The target is a transcriptional repressor from Actinomycetes.

Target sequence: MTGRRDDVRRALSTTDGFRSAQDIYADLRAAGSRIGLTTVYRALQVLSDSGEVDVLRTDEGEAVYRACRTDEHHHHLVCRVCGRTVEIEGPAVEKWAEAIGAEHGFRDVTHTVEVFGTCSNH

Starting minibinder sequence: SRRLRITRDEVPRVAMAFGDRHGIPEDRLDRFLIFVFAGRGANSDVDDLFDAIRARRNSAEYRELAKYLPEFRADVRRYVERRRRQ

Computed backbone of the complex, before any changes:
């Protein structure tokens, strides 16, 4: 598992966008790996649990993965066609989330925001 | 009644949990998942998923795994129903 997990980690590092487990599997097989699909899924679960990969769900509900950037929490603009991803900062969204929480008597508010569209390559 | 939907990545998670419960070797699970995913998109109705599996009932892959399919279908339905309640 550990050597296979390193293969999955490496495959994630060679691409900037979010990709499905099946896309990662297909890339590894094309590169000559004999990895199995269940092994890819298990590796992605372990990497996600350890915080080494980011996981998003598309508006169709499918999980997509990318190598986690370090401890900074960013929002993402994601192409729904190819998975191309731009990291974006949204201080206005953060202020809005805190204000909404305070208005209703909440503290320690957190949020998640992902933006999906179609990039100019399509 | 509404159709039950499952995403492409949820089927492997249910299949892996099913395989663990039944002691199914990972190489057999891999063949099963590849067989199940042939030609499928990102999103599926559960009934359509199993209709597609049944359409290939004359394949060697189907015959190898046929005895597990009723229990696997039940697990998929339970997973989807639990997800909707939560």
């Amino acid at each position: 598992m550990t050597g296979r997990r390193d293969d999955v980690r490496r495959a994630l590092s060679t691409t900037d966008g979010f990709r499905s487990a099946q896309d990662i599997y297909a890339d590894l097989r094309a590169a000559g790996s004999r990895i199995g699909l269940t092994t890819v899924y298990r590796a992605l679960q372990v990497l996600s649990d350890s915080g080494e990969v980011d996981v998003l769900r598309t508006d169709e509900g499918e999980a997509v993965y990318r190598a986690c950037r370090t401890d900074e929490h960013h929002h993402h603009l994601v192409c729904r066609v190819c998975g191309r991803t731009v990291e974006i900062e949204g201080p206005a969204v953060e202020k809005w989330a805190e204000a909404i929480g305070a208005e209703h008597g909440f503290r320690d508010v957190t949020h998640t925001v992902e933006v999906f569209g179609t990039c100019s390559n399509h | 009644s509404r159709r039950l939907r499952i995403t492409r990545d949820e089927v492997p998670r249910v299949a892996m949990a099913f395989g663990d419960r039944h002691g199914i070797p990972e190489d057999r699970l891999d063949r099963f998942l590849i067989f199940v995913f042939a030609g499928r998109g990102a999103n599926s109705d559960v009934d359509d998923l199993f209709d597609a599996i049944r359409a290939r009932r004359n394949s060697a892959e189907y015959r190898e795994l046929a005895k597990y399919l009723p229990e696997f279908r039940a697990d998929v339905r339970r997973y989807v129903e639990r997800r909707r309640r939560q």

All structures and binding effects described here are computed predictions, and none has been measured experimentally.

The first variant, with the binder replacements Arg8Tyr, Asp20Glu and Leu33Pro, ranks worse than the starting design. Originally, Arg8 and Asp20 form salt bridges with target Glu62 and Arg42, respectively, and Leu33 rests against target Leu37 and Thr38. The variant cannot be placed reliably on the target, perhaps because tyrosine removes a charge and proline disturbs the binder's second helix.

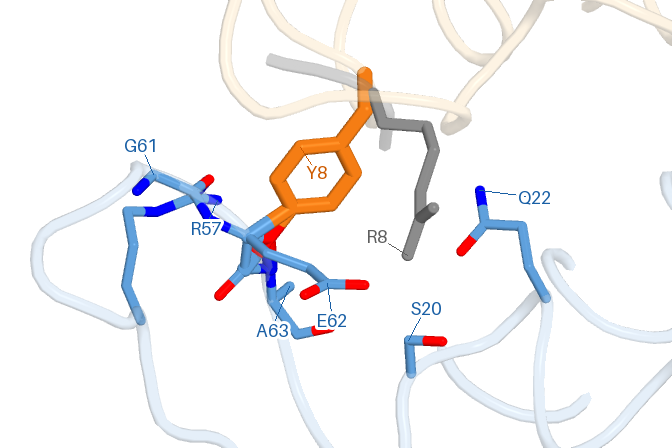
Arg8Tyr near target Gln22 and Glu62, with the old side chain in gray, the new one in orange and target residues in blue. The close-ups each come from a single predicted structure, whose polar contacts are dashed; some don't hold up in repeat predictions, and the text doesn't count them.

Asp30Leu with Ala42Leu is predicted to be severely damaging. Binder Asp30 hydrogen-bonds to the backbone of target Leu37 and Thr38 and to the Thr38 side chain, whereas binder Ala42 only grazes target Glu60. No dependable complex emerges, but a leucine side chain cannot accept hydrogen bonds, which makes position 30 the likelier cause.

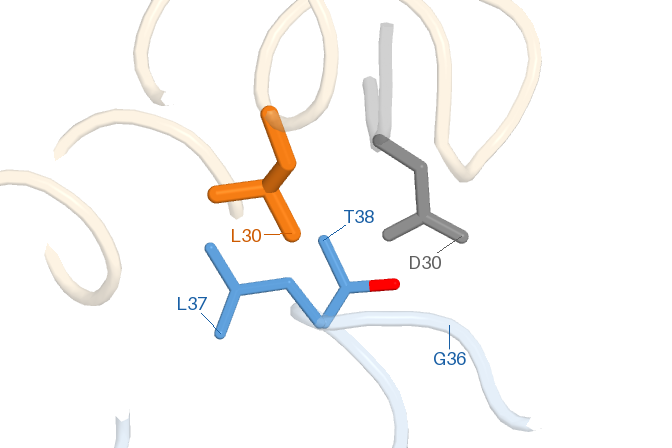
Asp30Leu, superimposed on the earlier design's pose, beside target Gly36, Leu37 and Thr38.

Combining Arg8Tyr, Pro12Glu and Asp30Val gives a variant that ranks far worse. Its binding mode is uncertain. Valine cannot supply the hydrogen bonds of Asp30, tyrosine cannot keep the salt bridge to target Glu62, and glutamate brings a charge to where Pro12 lies against target Tyr41, so all three may contribute.

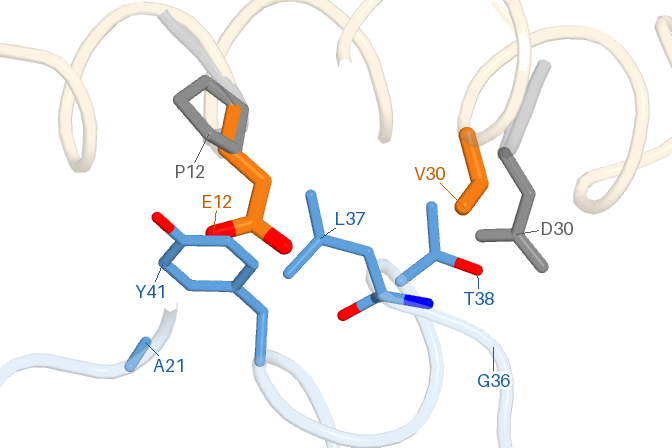
Asp30Val and Pro12Glu, superimposed on the earlier design's pose, with target Leu37, Thr38 and Tyr41.

Pro12Leu, Glu26Lys and Phe37Arg together rank worse. In the starting design, Pro12 contacts target Tyr41, Phe37 covers target Gln22 and Leu37, and Glu26 just reaches target Arg42. Without a reliable model of the new complex, one can only infer that lysine is unwelcome near that arginine, or that Arg37 substitutes poorly for a nonpolar ring.

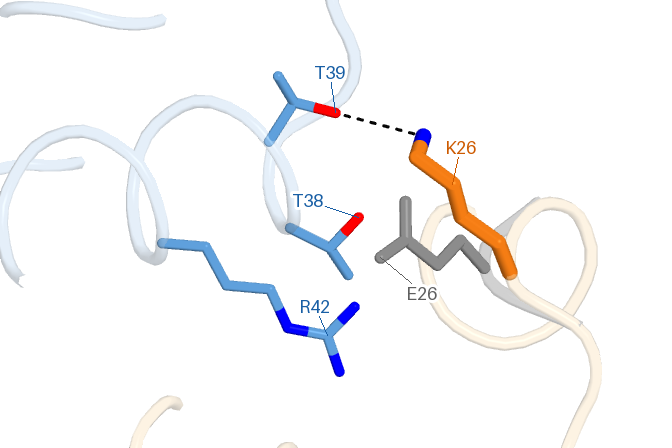
Glu26Lys with target Thr38, Thr39 and Arg42.

The pair Asp9Met and Asp30Leu is predicted to be highly damaging. Binder Asp9 forms a salt bridge with target Arg57, and Asp30 hydrogen-bonds around target Thr38. Hydrophobic side chains can do neither, which may explain why the variant finds no well-defined position.

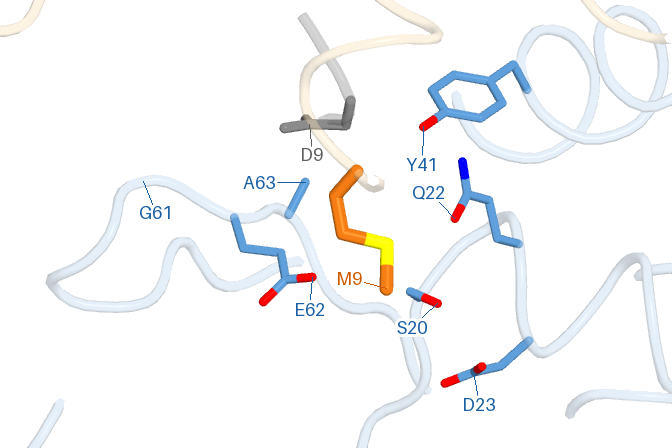
Asp9Met with target Tyr41, Glu62 and Ala63.

With Arg13Ile, Asp20Pro and Phe37Tyr, the design ranks worse. Isoleucine removes a positive charge near target Arg57, but proline forfeits the salt bridge to target Arg42 and may distort the first helix, while tyrosine adds a hydroxyl to the ring that meets target Leu37. The modelled arrangement is too uncertain to separate these effects.

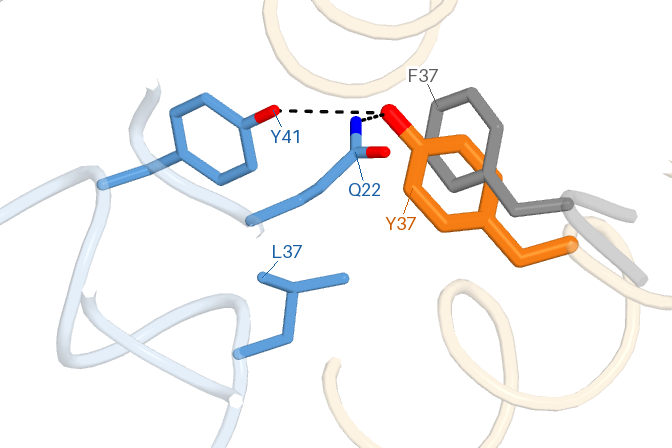
Phe37Tyr with target Gln22, Leu37 and Tyr41.

Phe18Leu with Ile34Leu is predicted to be advantageous, and this variant becomes the running best. Ile34 scarcely reaches target Tyr25, whereas Leu34 packs against it, plausibly because leucine branches farther from the backbone. Position 18 has no stable target contact before or after, although an effect within the binder cannot be excluded.

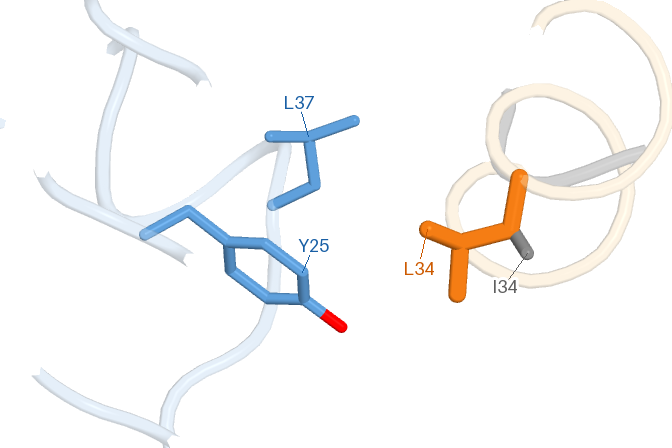
Ile34Leu with target Tyr25 and Leu37.

Adding His22Gln, Glu26Asp and Leu29Ile yields a variant that ranks better, and all three are carried forward. Glu26 by now forms a salt bridge with target Arg42; the shorter Asp26 keeps it and also sits against target Thr38. Ile29 retains the Thr38 contact of Leu29, and binder position 22 stays off the interface. Elsewhere, binder Arg8 gains a salt bridge to target Asp23, and Asp9 loses its bridge to target Arg57 while gaining a hydrogen bond to target Tyr41. No single replacement can be credited.

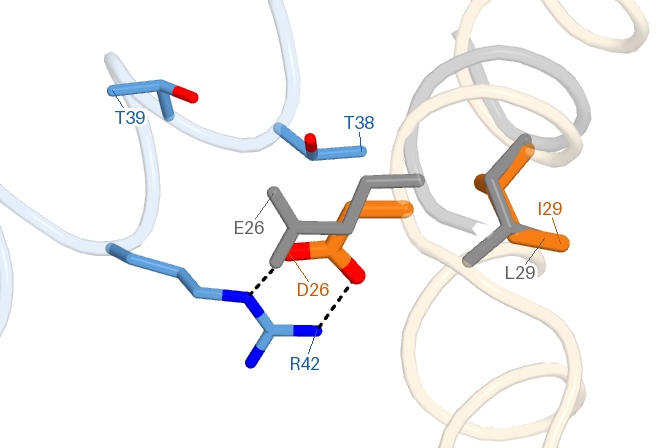
Glu26Asp and Leu29Ile with target Thr38, Thr39 and Arg42.

The combination of Arg8Pro, Phe37Trp and Ala42Pro is predicted to be damaging. Arg8 hydrogen-bonds to target Ser20 and Gln22 and pairs with target Asp23 and Glu62, whereas Pro8 merely leans on Glu62. Trp37 preserves the contact with target Gln22 and binder position 42 remains unengaged, so the lost polar network is the most plausible cause.

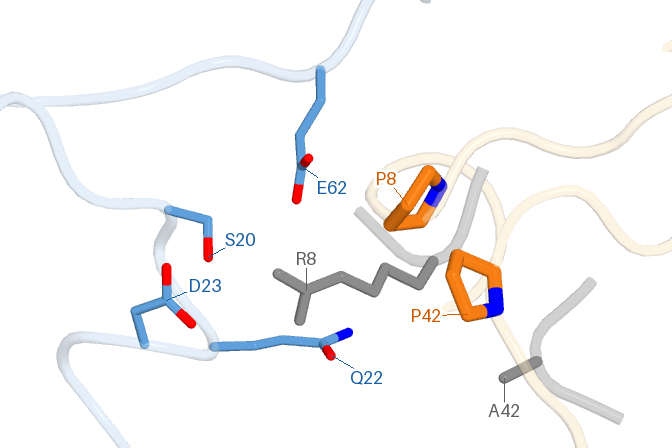
Arg8Pro and Ala42Pro with target Ser20, Gln22, Asp23 and Glu62.

A variant carrying Arg13Glu, Met16Phe and Arg84Ala ranks far worse. Despite its proximity to target Arg57, Arg13 here packs against target Tyr41 and hydrogen-bonds to target Tyr65, and Glu13 does neither. Flexible Met16 spans target Thr38, Tyr41 and Arg42, while the more rigid Phe16 loses Arg42. Position 84 makes no lasting contact, so the other two replacements probably matter more.

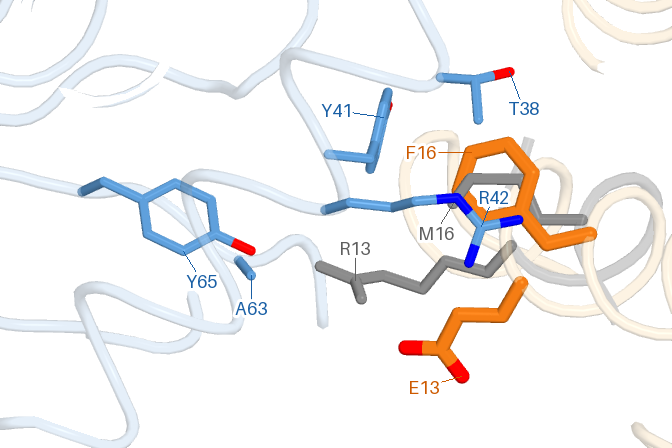
Met16Phe and Arg13Glu with target Thr38, Tyr41, Arg42 and Tyr65.

Pro12Met with Asp26Leu ranks worse. Met12 touches target Leu37 and Tyr41 as proline does, but Leu26 gives up the salt bridge to target Arg42 and only skims Thr38. That loss may account for the result, although binder Arg8 and Asp9 also shed polar contacts.

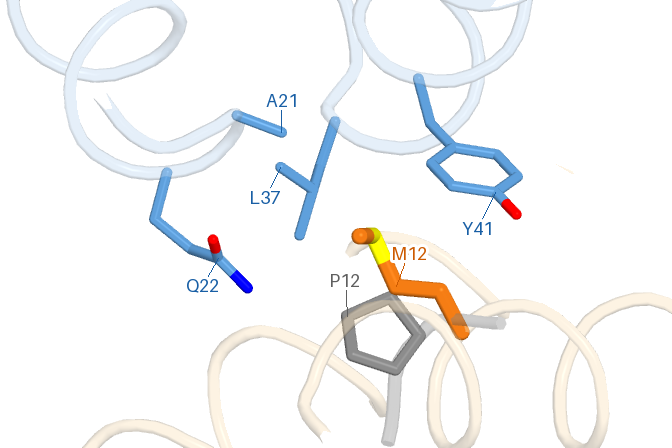
Pro12Met with target Leu37 and Tyr41.

Ala42Pro and Ser59Thr are predicted to be tolerated, ranking about level with the running best, and are not retained. Both lie in binder loops with no persistent target contact before or after, consistent with the neutral result.

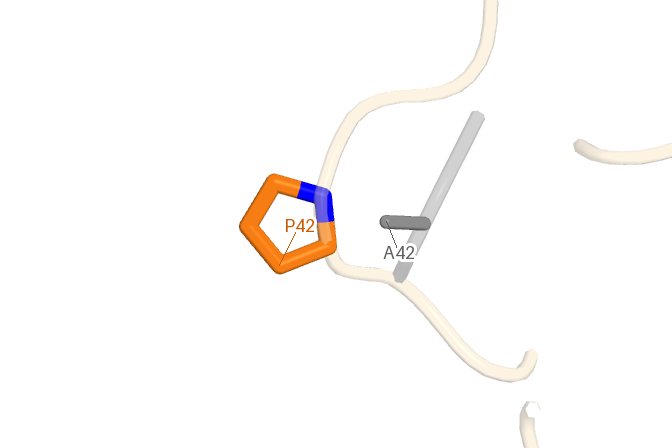
Ala42Pro, with no target residue near enough to be drawn.

Introducing Asp9Tyr, Asp20Asn and Leu33Asp is predicted to be severely damaging. These replacements remove the carboxylates that hydrogen-bond to target Tyr41 and pair with target Arg42, and put a charge where Leu33 brushes target Leu37 and Thr38. Any of them could be responsible, and no trustworthy bound structure is available to decide.

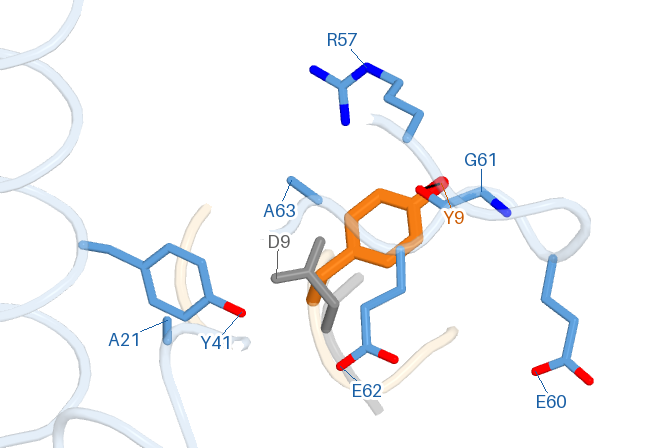
Asp9Tyr with target Tyr41, Arg57, Glu62 and Ala63.

When Leu33Met accompanies Ala42Pro, the variant ranks worse. Yet Met33 packs more fully than leucine against target Leu37 and Thr38, and Pro42 now meets target Glu62. Binder Asp9 exchanges a hydrogen bond to target Tyr41 for a bridge to Arg57, and binder Pro12 leaves target Leu37. The contacts do not clearly explain the outcome, though the earlier tolerance of Ala42Pro points tentatively to methionine.

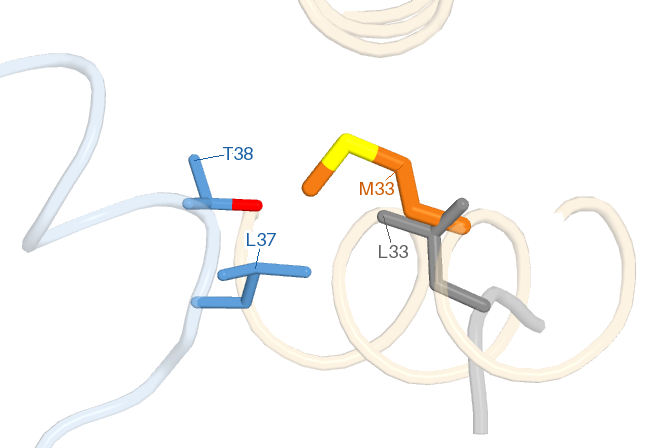
Leu33Met with target Leu37 and Thr38.

Pro12Ala, Ala52Ser and Glu64Leu are together predicted to be advantageous and enter the running best. Ala12 keeps the contact with target Tyr41 but not Leu37, while binder positions 52 and 64 remain outside the interface. Binder Thr7 settles against target Gly61 and Glu62, and Asp9 recovers its bridge to target Arg57, at the expense of some polar contacts of Arg8 and Asp9. Alanine may suit the first helix better than proline, but its contribution is not isolated.

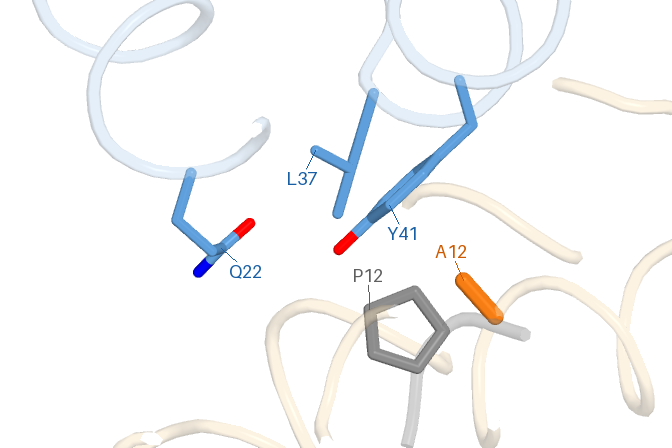
Pro12Ala with target Gln22, Leu37 and Tyr41.

Against this design, Asp9Tyr with Leu34Phe ranks worse. Tyr9 lies against target Arg57 and Ala63 but lacks the salt bridge and hydrogen bond that aspartate makes with them, and binder Arg8 loses its bridge to target Glu62. Phe34 reaches target Leu37 as well as Tyr25, which suggests that added packing does not compensate for lost charge pairing.

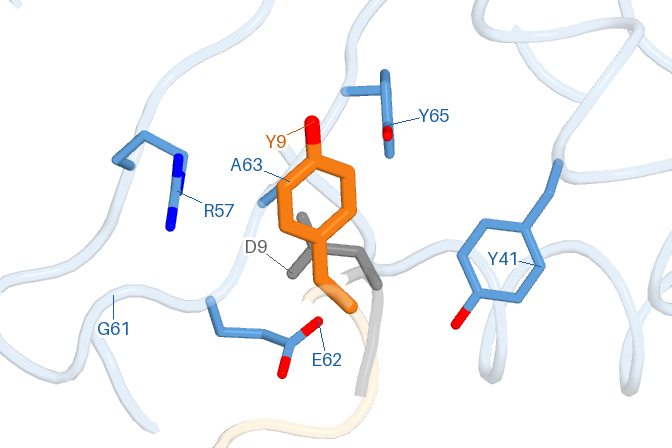
Asp9Tyr with target Arg57, Glu62, Ala63 and Tyr65.

Arg8Met with Ile29Met is predicted to be strongly damaging. Met8 still contacts target Gln22 and makes a backbone hydrogen bond to target Glu62, but cannot form the salt bridge, and binder Asp9 now sits close to that same negative charge. Met29 keeps the contact with target Thr38, although neighbouring Asp30 no longer packs there. Both charge imbalance and altered packing may contribute.

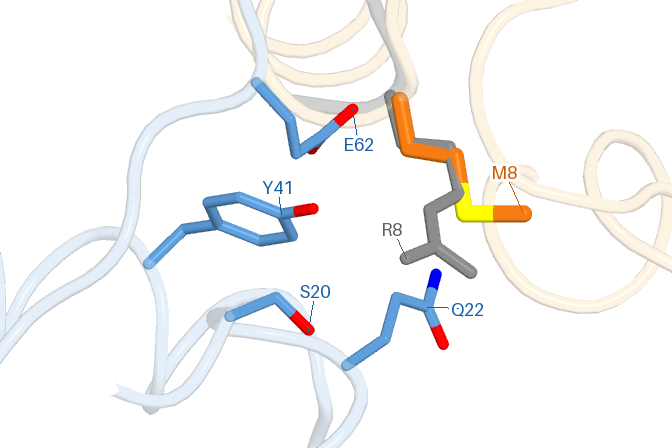
Arg8Met with target Ser20, Gln22, Tyr41 and Glu62.

The variant with Arg13Ala and Met16Arg ranks far worse. Ala13 removes the like charge near target Arg57 but makes no stable contact. Arg16 touches the same target residues as methionine while bringing a positive charge beside target Arg42, so repulsion is a reasonable explanation.

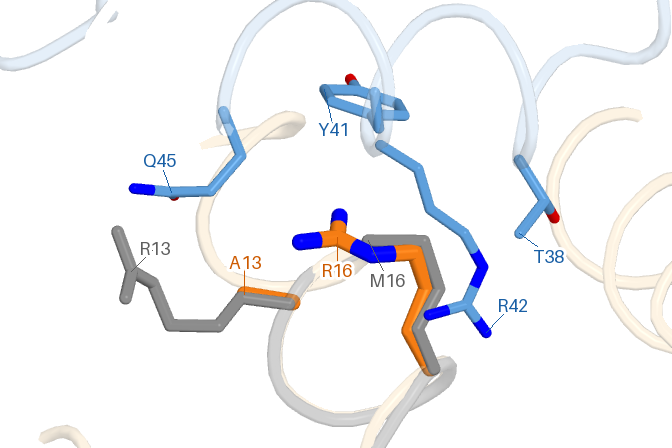
Met16Arg and Arg13Ala with target Thr38, Tyr41, Arg42 and Gln45.

Arg8Gln, Arg13Glu and Leu34Ser are jointly predicted to be damaging. Gln8 stays against target Gln22 without the bridge to Glu62, and the small, polar Ser34 loses target Tyr25. Glu13 forms no lasting pair with target Arg57, so reversing that charge brings no visible compensation.

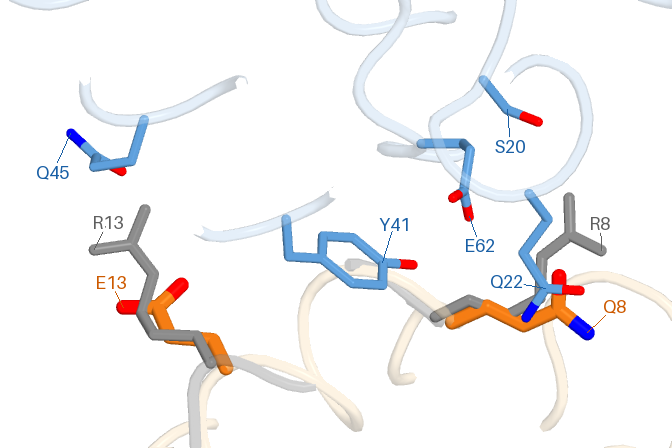
Arg8Gln and Arg13Glu with target Gln22, Tyr41, Gln45 and Glu62.

The best design overall carries Pro12Ala, Phe18Leu, His22Gln, Glu26Asp, Leu29Ile, Ile34Leu, Ala52Ser and Glu64Leu. It ranks far better than the starting design, and its interface is predicted with confidence.

Final sequence: SRRLRITRDEVARVAMALGDRQGIPDDRIDRFLLFVFAGRGANSDVDDLFDSIRARRNSAEYRLLAKYLPEFRADVRRYVERRRRQ

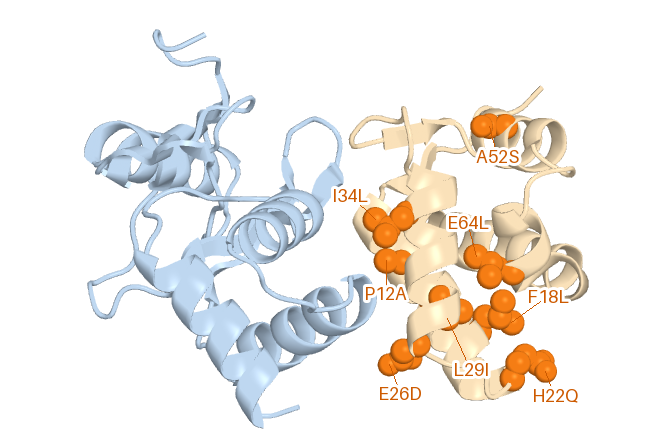
The whole final complex, with the target in pale blue, the binder in pale orange and side chains that differ from the start as orange spheres.

Against this target, the predictions favor a binder whose first two helices present well-placed polar groups. Asp30 hydrogen-bonds to target Leu37 and Thr38, and every variant with a hydrophobic residue there ranks far worse. Arg8 and Asp9 complement target Glu62 and Arg57, while Asp20 and Asp26 both pair with target Arg42. Around these, the favored packing is nonpolar: Ala12 and flexible Met16 on target Tyr41, Ile29 on target Thr38, Leu33 and Phe37 on target Leu37, and Leu34 on target Tyr25.

The predictions disfavor trading salt bridges for bulk, placing positive charge near target Arg42, making the packing positions polar or charged, and introducing proline into the interface helices. They also favor keeping binder Arg13 despite its proximity to target Arg57, since no variant that replaces it ranks better. Because replacements are always made in combination, these preferences for individual positions remain inferences.